Mutations in a minibinder directed at flagellar FliJ

The target is FliJ, a protein of the bacterial flagellar export apparatus, here from an unclassified member of the Ignavibacteriota. The site runs along its helices and mixes hydrophobic side chains with charged and polar ones.

Target sequence: MAKKFNFKLDTVLRLRSDKTEEAKTELQLIIRKRIEKEQLIEEQFAKLAKHNLTRTEHKKLEEIQAFYYHKEFINEEIKKLKMELDNLLDIENLKRNKYNEALKEEKILLKLKEKKKSEFIADIERKEQLELDEIAIRQYTNKLTNV

The starting binder has 94 residues and meets the target with two helices: SEKIEKLIRQIKKLYKLLQKEYKKIKSLFKEKKKVQKKAKEDEDTGDDDKTKENEKELKRLRKEIKREIKQFDVLSELNDRLTLQLIEEIEKEE

Here is the predicted structure of the unmutated complex.
């Protein structure tokens, strides 16, 4: 009858797996927020560039002044969004480091579990081979006594 | 006036440079969007090696876009200064 493999640190491994998954979820949330901010910046920059392309349509002083003030408004919005993006990138780096550390700690126990499982299987196979060898030796010894 | 005509020529040159820079940035936005879509698909399949490659490529594209936007901002600031000078010169002649 085969004995069931029992890993002594399964409870610790489960806790580390839960921690890894929680850290992964937190990282994914921040990545989504960062991508959304990047898209907002790209949209505002497209507005800026399109606004710049209309410059040659304005010939009166009042129109040139209005063009300049609107351009500054868009630039200030982009500046705010860039600062927010930089903050999100810093947070993302911290969350990525947290996830990578949790993943390392989990992988250590996973590798230990695989090592212990392999040792358990090898021990079973060794015991079975020793039994078969003992049977063969007994049969050979019996032949020698008949000679 | 000669000052006004010179400022107008300089602003037009900067405008052409701004258009060229915008086309570069627009192309980079398109490339980043394609890589972001591929990165989401590869993450859903659980391929860790492709996920790392996609993150590295996105990081490279973000840096390149940031660099090109800084160049656009420099040209835009210069164009703004020349526009203010143009406004001042027009007000002097009125």
């Amino acid at each position: 009858m085969a004995k069931k493999f029992n890993f002594k640190l399964d409870t610790v491994l489960r806790l580390r797996s839960d921690k890894t998954e929680e850290a992964k979820t937190e990282l994914q949330l921040i990545i989504r927020k960062r991508i959304e901010k990047e898209q907002l910046i790209e949209e505002q920059f497209a507005k800026l560039a399109k606004h710049n392309l209309t410059r040659t349509e304005h010939k009166k002083l009042e129109e040139i002044q209005a063009f300049y003030y609107h351009k500054e408004f868009i630039n200030e919005e982009i500046k705010k969004l860039k600062m927010e993006l930089d903050n999100l990138l810093d947070i993302e780096n911290l969350k990525r480091n947290k996830y990578n550390e949790a993943l390392k700690e989990e992988k250590i126990l996973l590798k230990l579990k695989e090592k212990k499982k392999s040792e358990f299987i090898a021990d079973i196979e060794r015991k079975e081979q020793l039994e078969l060898d003992e049977i063969a030796i007994r049969q050979y010894t019996n032949k020698l006594t008949n000679v | 006036s000669e000052k006004i005509e010179k400022l107008i020529r300089q602003i037009k040159k900067l405008y052409k440079l701004l258009q060229k820079e915008y086309k570069k940035i627009k192309s980079l936005f398109k490339e980043k969007k394609k890589v972001q879509k591929k990165a989401k698909e590869d993450e859903d399949t659980g391929d860790d090696d492709k996920t790392k490659e996609n993150e590295k490529e996105l990081k490279r594209l973000r840096k390149e876009i940031k660099r090109e936007i800084k160049q656009f901002d420099v040209l835009s600031e210069l164009n703004d200064r020349l526009t203010l000078q143009l406004i001042e010169e027009i007000e002097k002649e009125e």

All structures and binding effects described here are computed, and none is measured. Each mutant is made from and compared with the reference, the best design up to that point, which is initially the starting binder.

Ile69Leu likely makes the binder looser than the reference. Ile69, in helix 2, only grazes target Lys82, yet with leucine there the binder cannot be placed reliably. The two side chains differ in branching rather than size, so shape may matter, although the faint original contact does not explain the loss.

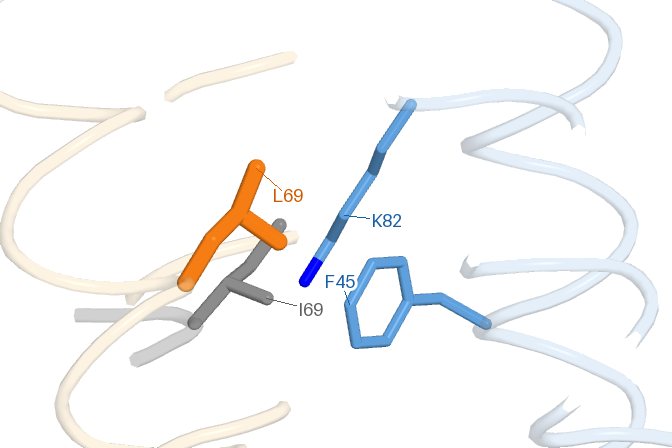
Ile69Leu beside target Phe45 and Lys82, with the old side chain gray, the new one orange and target residues blue. Only one of the repeated predictions is pictured each time, with dashes for its possible hydrogen bonds; only those that persist from model to model count as bonds in the text.

For predicted binding, Tyr22Ile is harmful. Tyr22, in helix 1, lies against target Phe45 and Ala49, whereas the mutant has no dependable binding arrangement. A shorter, branched side chain probably cannot cover this hydrophobic surface as the aromatic ring does, and tyrosine stays.

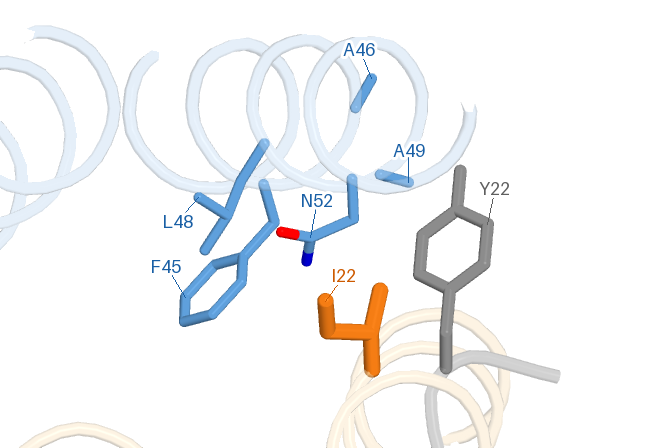
Tyr22Ile with target Phe45, Ala46, Leu48, Ala49 and Asn52.

Carrying Phe72Leu, the modelled complex appears far less stable than the reference. Phe72, in helix 2, rests on target Phe45 and Leu48, and its replacement leaves the binder's placement uncertain. Leucine is also hydrophobic, which suggests that this patch needs the size or flat face of the ring as well.

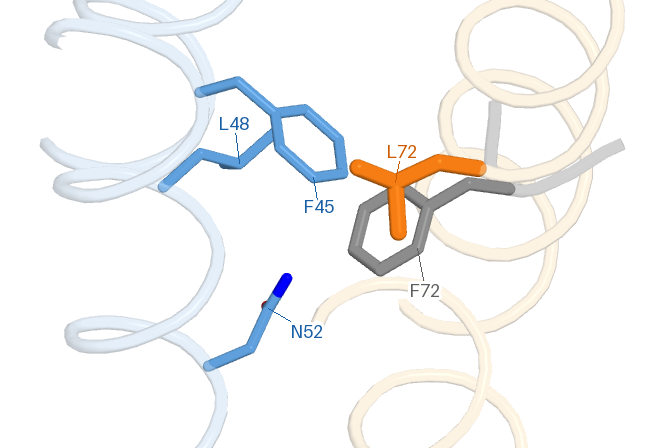
Phe72Leu, overlaid on the reference pose, with target Phe45, Leu48 and Asn52.

Glu43Asp+Glu91Asp is predicted to make the binder neither tighter nor looser. Both mutations shorten an acidic side chain. Position 43, in helix 1, loses a marginal contact with target Gln28, and position 91, in helix 2, goes from packing against target Leu61 to merely brushing it. Neither contact seems to contribute much, and the pair is not kept.

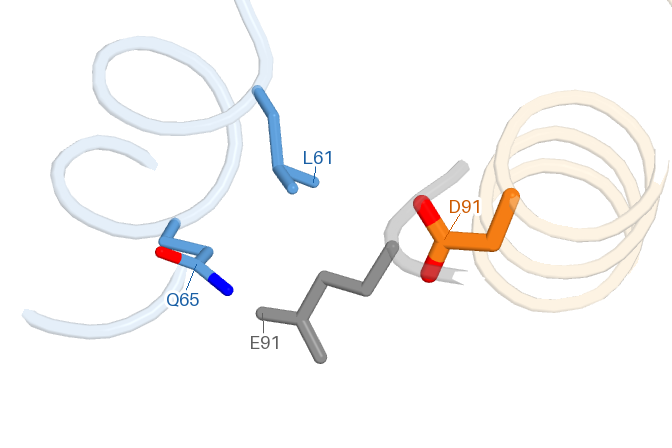
Glu91Asp with target Leu61 and Gln65.

Asn79Asp is beneficial for computed binding and gives a new reference. Asn79, in helix 2, hardly reaches target Lys71, but aspartate forms salt bridges with both Lys71 and Arg55. Adding a negative charge at nearly constant size plausibly suits this basic pair.

The interface also adjusts elsewhere. Binder Ile11 now leans on target Arg55, and binder Ser76 and Thr83 hydrogen-bond to target Asn75 and Arg55, respectively. Helix 1 gives up the contacts of its Gln19, Ile25 and Lys32 with target Leu53, Phe45 and Glu42, respectively.

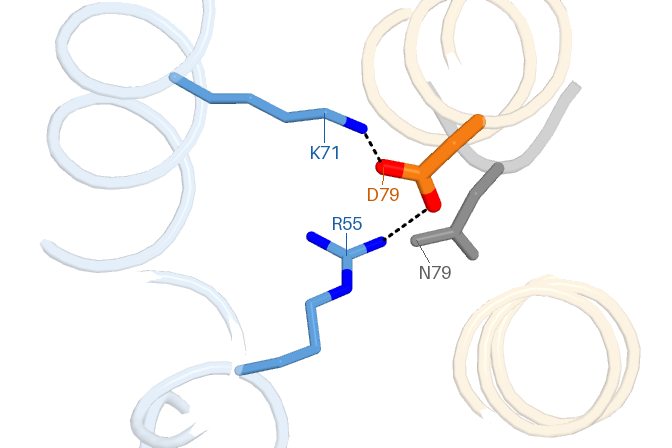
Asn79Asp with target Arg55 and Lys71.

With Asp80Glu+Ile90Ala, the predicted complex is far less stable, and the pair is discarded. In helix 2 of the reference, Asp80 packs against target Tyr68 and pairs with Lys71 while lying near the like-charged Glu72. Binder Ile90 covers target Leu61. The mutant yields no trustworthy pose. A longer acid may fit poorly, or alanine may expose Leu61, but the effects cannot be separated.

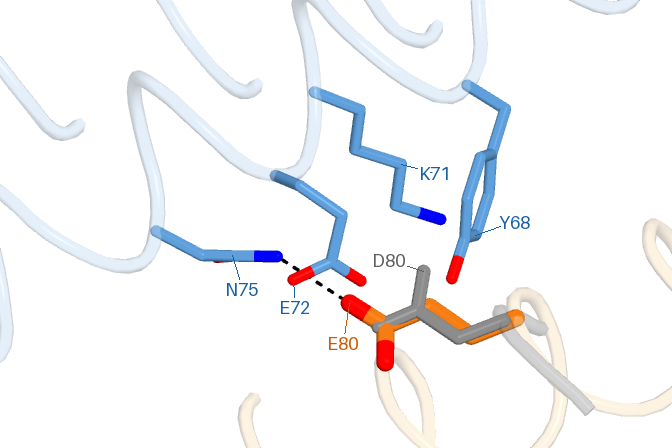
Asp80Glu with target Tyr68, Lys71, Glu72 and Asn75.

Ile11Thr+Tyr15Phe, both in helix 1, leaves the binder neither tighter nor looser in the prediction. Threonine keeps isoleucine's contact with target Arg55. Phenylalanine, lacking only the tyrosine hydroxyl, stays on target Asn52 and adds Leu53. Binder Ile69 parts from target Lys82, and binder Ser76 from target Asn75. The hydroxyl seems dispensable in this pairing, but the reference stands.

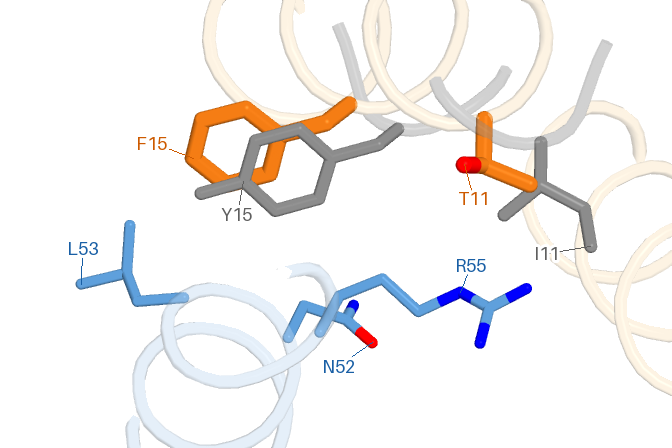
Ile11Thr and Tyr15Phe with target Asn52, Leu53 and Arg55.

For predicted binding, Tyr15Ser+Ile69Met is beneficial, and both mutations are carried forward. Where tyrosine packs against target Asn52, the small serine hydrogen-bonds to that residue's backbone. Methionine touches target Phe45 and Lys82, as isoleucine does in the reference.

Binder Lys12 and Gln19 gain contacts with target Thr56 and Leu53, and binder Ser76 trades its hydrogen bond to target Asn75 for a backbone-mediated one with Lys71. Less bulk at position 15 and a flexible chain at 69 may let the helices settle better, though neither mutation can be credited alone.

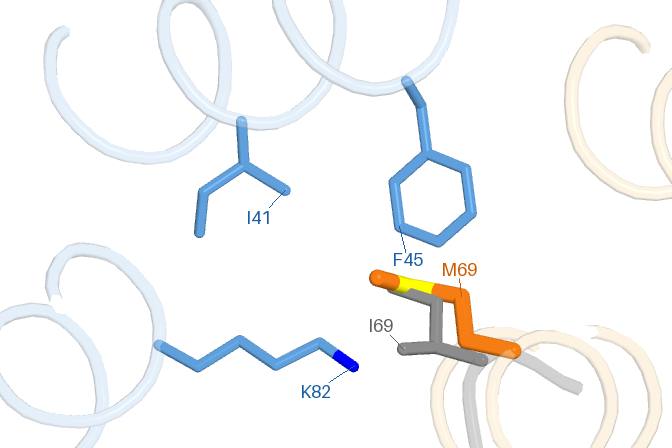
Ile69Met with target Ile41, Phe45 and Lys82.

Carrying Phe29Tyr+Glu94Met, the modelled complex appears as stable as the reference. Either ring at position 29, in helix 1, lies on target Glu42. Methionine at the binder's tail packs against target Leu61, which glutamate only skims. Any benefit may be offset as binder Asp80 nears target Glu72 and binder Lys12 leaves target Thr56. The pair is not adopted.

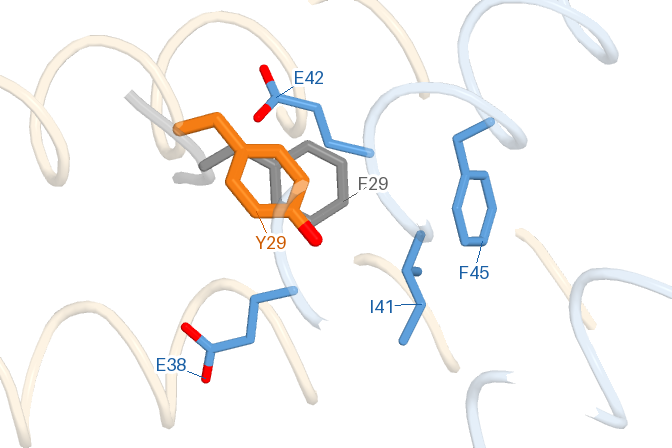
Phe29Tyr with target Glu38, Ile41, Glu42 and Phe45.

Glu91Leu is expected to make binding neither tighter nor looser, and glutamate stays. Both side chains rest on target Leu61 near the end of the binder's second helix. The nonpolar stem of glutamate apparently serves about as well here as a fully hydrophobic residue.

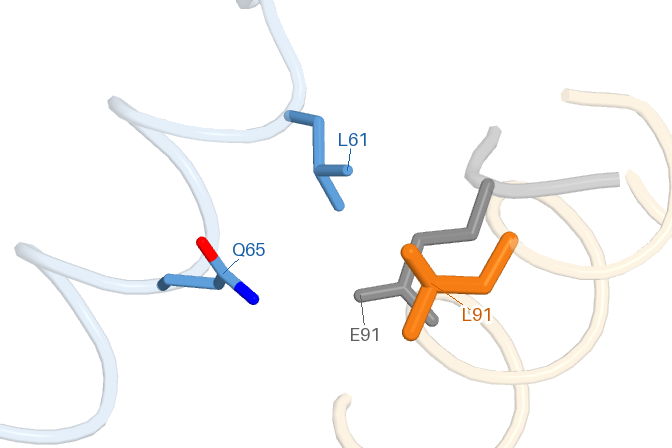
Glu91Leu with target Leu61 and Gln65.

Ile11Tyr+Glu43Arg harms computed binding and is set aside. Position 43 has no persistent target contact before or after. Tyr11 keeps the packing against target Arg55 and adds a backbone hydrogen bond with it, while binder Ser15 gains contact with that arginine and binder Ser76 with target Asn75. Binder Thr83, however, loses both its hydrogen bond and its packing with Arg55. The larger ring may disturb how the arginine meets helix 2, although an effect of the charge reversal is not excluded.

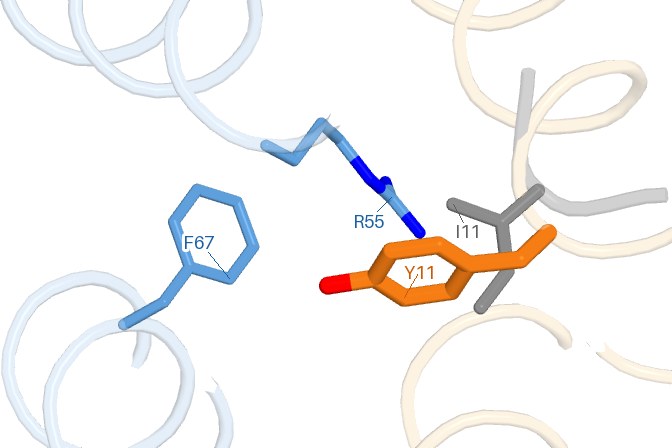
Ile11Tyr with target Arg55 and Phe67.

With Asp79Asn+Thr83Asp, the predicted complex is about as stable as the reference, which is retained. Position 79 loses its salt bridges to target Arg55 and Lys71. One helical turn away, Asp83 replaces threonine's hydrogen bond to Arg55 with a salt bridge, and hydrogen-bonds to target Tyr68 while still lying against it. Binder Ile11, Lys12 and Ser76 also lose contacts. The relocated acid seems to compensate, suggesting that negative charge near Arg55 can come from either position.

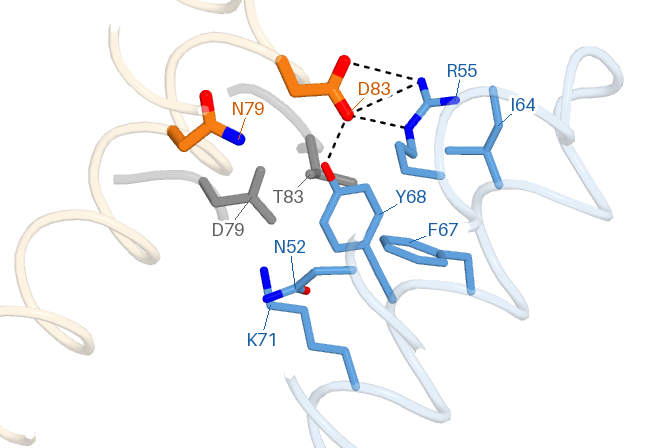
Asp79Asn and Thr83Asp with target residues including Arg55, Tyr68 and Lys71.

Gln19Lys gives a binder predicted to be neither tighter nor looser, and is not kept. Gln19, in helix 1, hydrogen-bonds to the backbone of target Ala49 and touches Leu53. Lysine preserves only the Leu53 contact, so the hydrogen bond appears to add little.

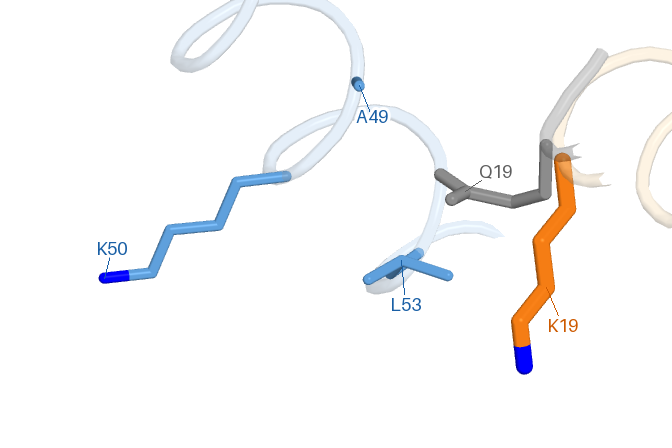
Gln19Lys with target Ala49, Lys50 and Leu53.

For modelled binding, Phe29Tyr+Asp79His is harmful. Position 29 again stays on target Glu42. Histidine packs against target Arg55 and Phe67 and hydrogen-bonds to Lys71, but aspartate's salt bridges are gone. Binder Thr83 and Leu86 separate from target Arg55 and Ile64, and binder Lys32 approaches the like-charged target Arg34, although binder Asp80 gains packing against Lys71. Since Phe29Tyr is tolerated in its earlier pairing, loss of the acid is the likelier cause.

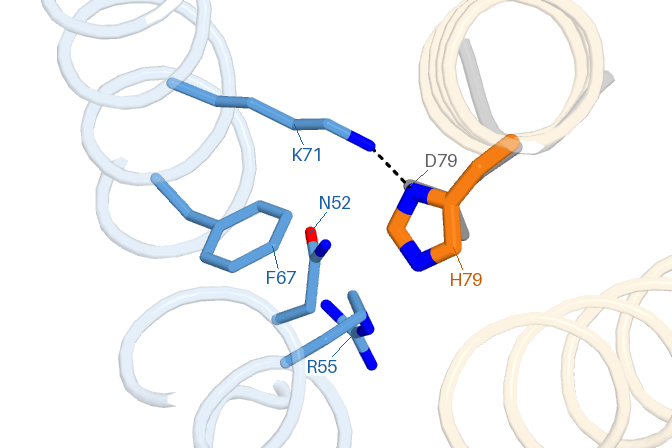
Asp79His with target Asn52, Arg55, Phe67 and Lys71.

Carrying Ile11Leu+Phe29Ala, the computed complex appears more stable, and this mutant becomes the reference. Leucine maintains the contact with target Arg55, and alanine still touches target Glu42 despite losing the ring. Binder Met69 now reaches target Ile41 and Glu42, and binder Ser15 gains a hydrogen bond to target Asn52. Packing is lost from binder Lys12, Thr83 and Leu86 to target Thr56, Arg55 and Ile64, respectively. Removing the ring may make room for Met69, but neither mutation is tested alone.

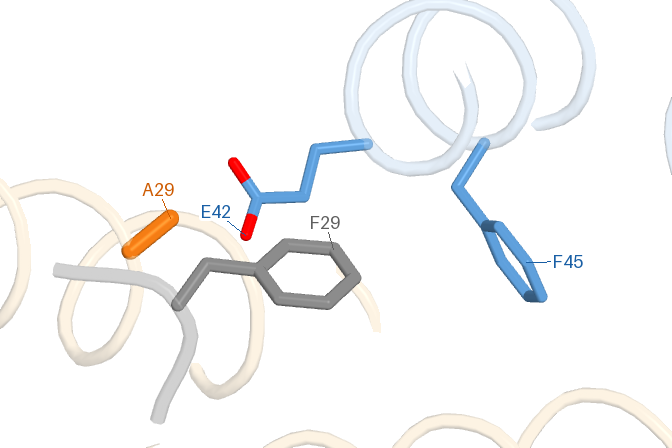
Phe29Ala with target Glu42 and Phe45.

Lys66Asn+Asp80Ser is predicted neither to tighten nor to loosen binding, so the reference holds. Position 66, in helix 2, makes no lasting target contact with either residue. Serine exchanges aspartate's salt bridge to target Lys71, and its packing against Tyr68 and Lys71, for a hydrogen bond to Lys71. Binder Ala29 loses touch with target Glu42. A charge at position 80 thus seems optional here, perhaps because binder Asp79 remains.

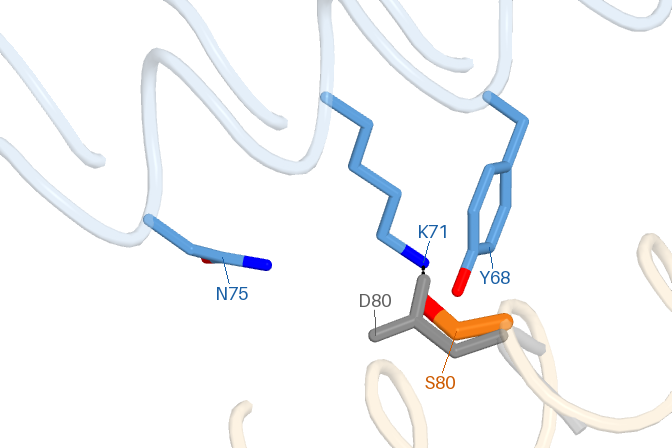
Asp80Ser with target Tyr68, Lys71 and Asn75.

Lys66Asn+Ile90Met is inconsequential for predicted binding and is not carried forward. Position 66 again has no steady partner. Methionine keeps isoleucine's contact with target Leu61 and extends to Ile64, while binder Leu86 and Ile87 gain contacts with target Ile64 and Tyr68, respectively. The contacts do not explain why this broader packing brings no gain.

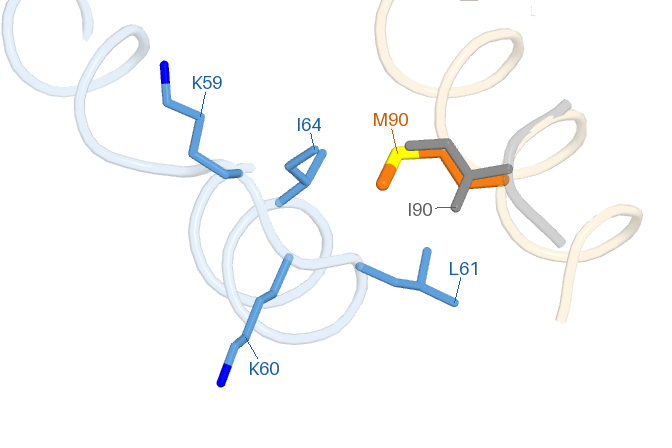
Ile90Met with target Lys59, Lys60, Leu61 and Ile64.

With Lys33Arg, the modelled complex appears as stable as the reference, and lysine stays. Lys33, in helix 1, has no consistent target contact, whereas arginine forms a salt bridge with target Glu42. The attraction may do little more than repay the cost of ordering and partly dehydrating the side chains.

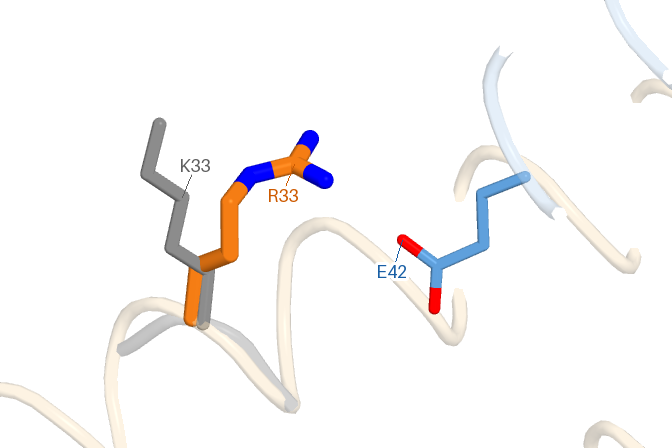
Lys33Arg with target Glu42.

The best design overall carries Ile11Leu+Tyr15Ser+Phe29Ala+Ile69Met+Asn79Asp. It is predicted to bind far better than the starting binder, and its interface is modelled with confidence.

Final sequence: SEKIEKLIRQLKKLSKLLQKEYKKIKSLAKEKKKVQKKAKEDEDTGDDDKTKENEKELKRLRKEIKREMKQFDVLSELDDRLTLQLIEEIEKEE

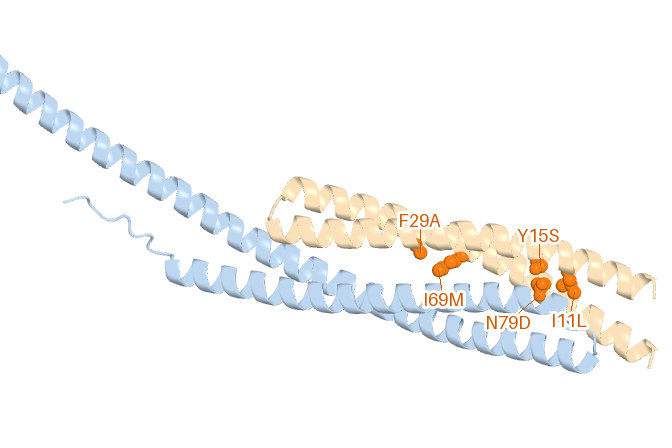
The whole final complex, with the target pale blue, the binder pale orange and side chains that differ from the start as orange spheres.

The predictions favor a binder that surrounds target Phe45 with aromatic rings, Tyr22 and Phe72, and presents an acid to target Arg55 and Lys71. Asp79 supplies that acid, and Asp83 is a comparable alternative that pairs with Arg55. The predictions also favor two combinations of a small and a hydrophobic residue: Ser15 with Met69, facing target Asn52 and the Ile41 and Phe45 patch, and Ala29 with Leu11, facing target Glu42 and Arg55. Binder position 80 accepts a short polar side chain, aspartate or serine, toward target Lys71, and position 90 accepts isoleucine or methionine against target Leu61.

The predictions disfavor isoleucine at binder position 22 and leucine at 69 or 72. They also disfavor Glu80 with Ala90, Tyr11 with Arg43, and His79 with Tyr29, each tested only as a pair. Extra hydrophobic contact near the binder's C terminus, or another salt bridge to target Glu42, brings no predicted advantage in the mutants tried.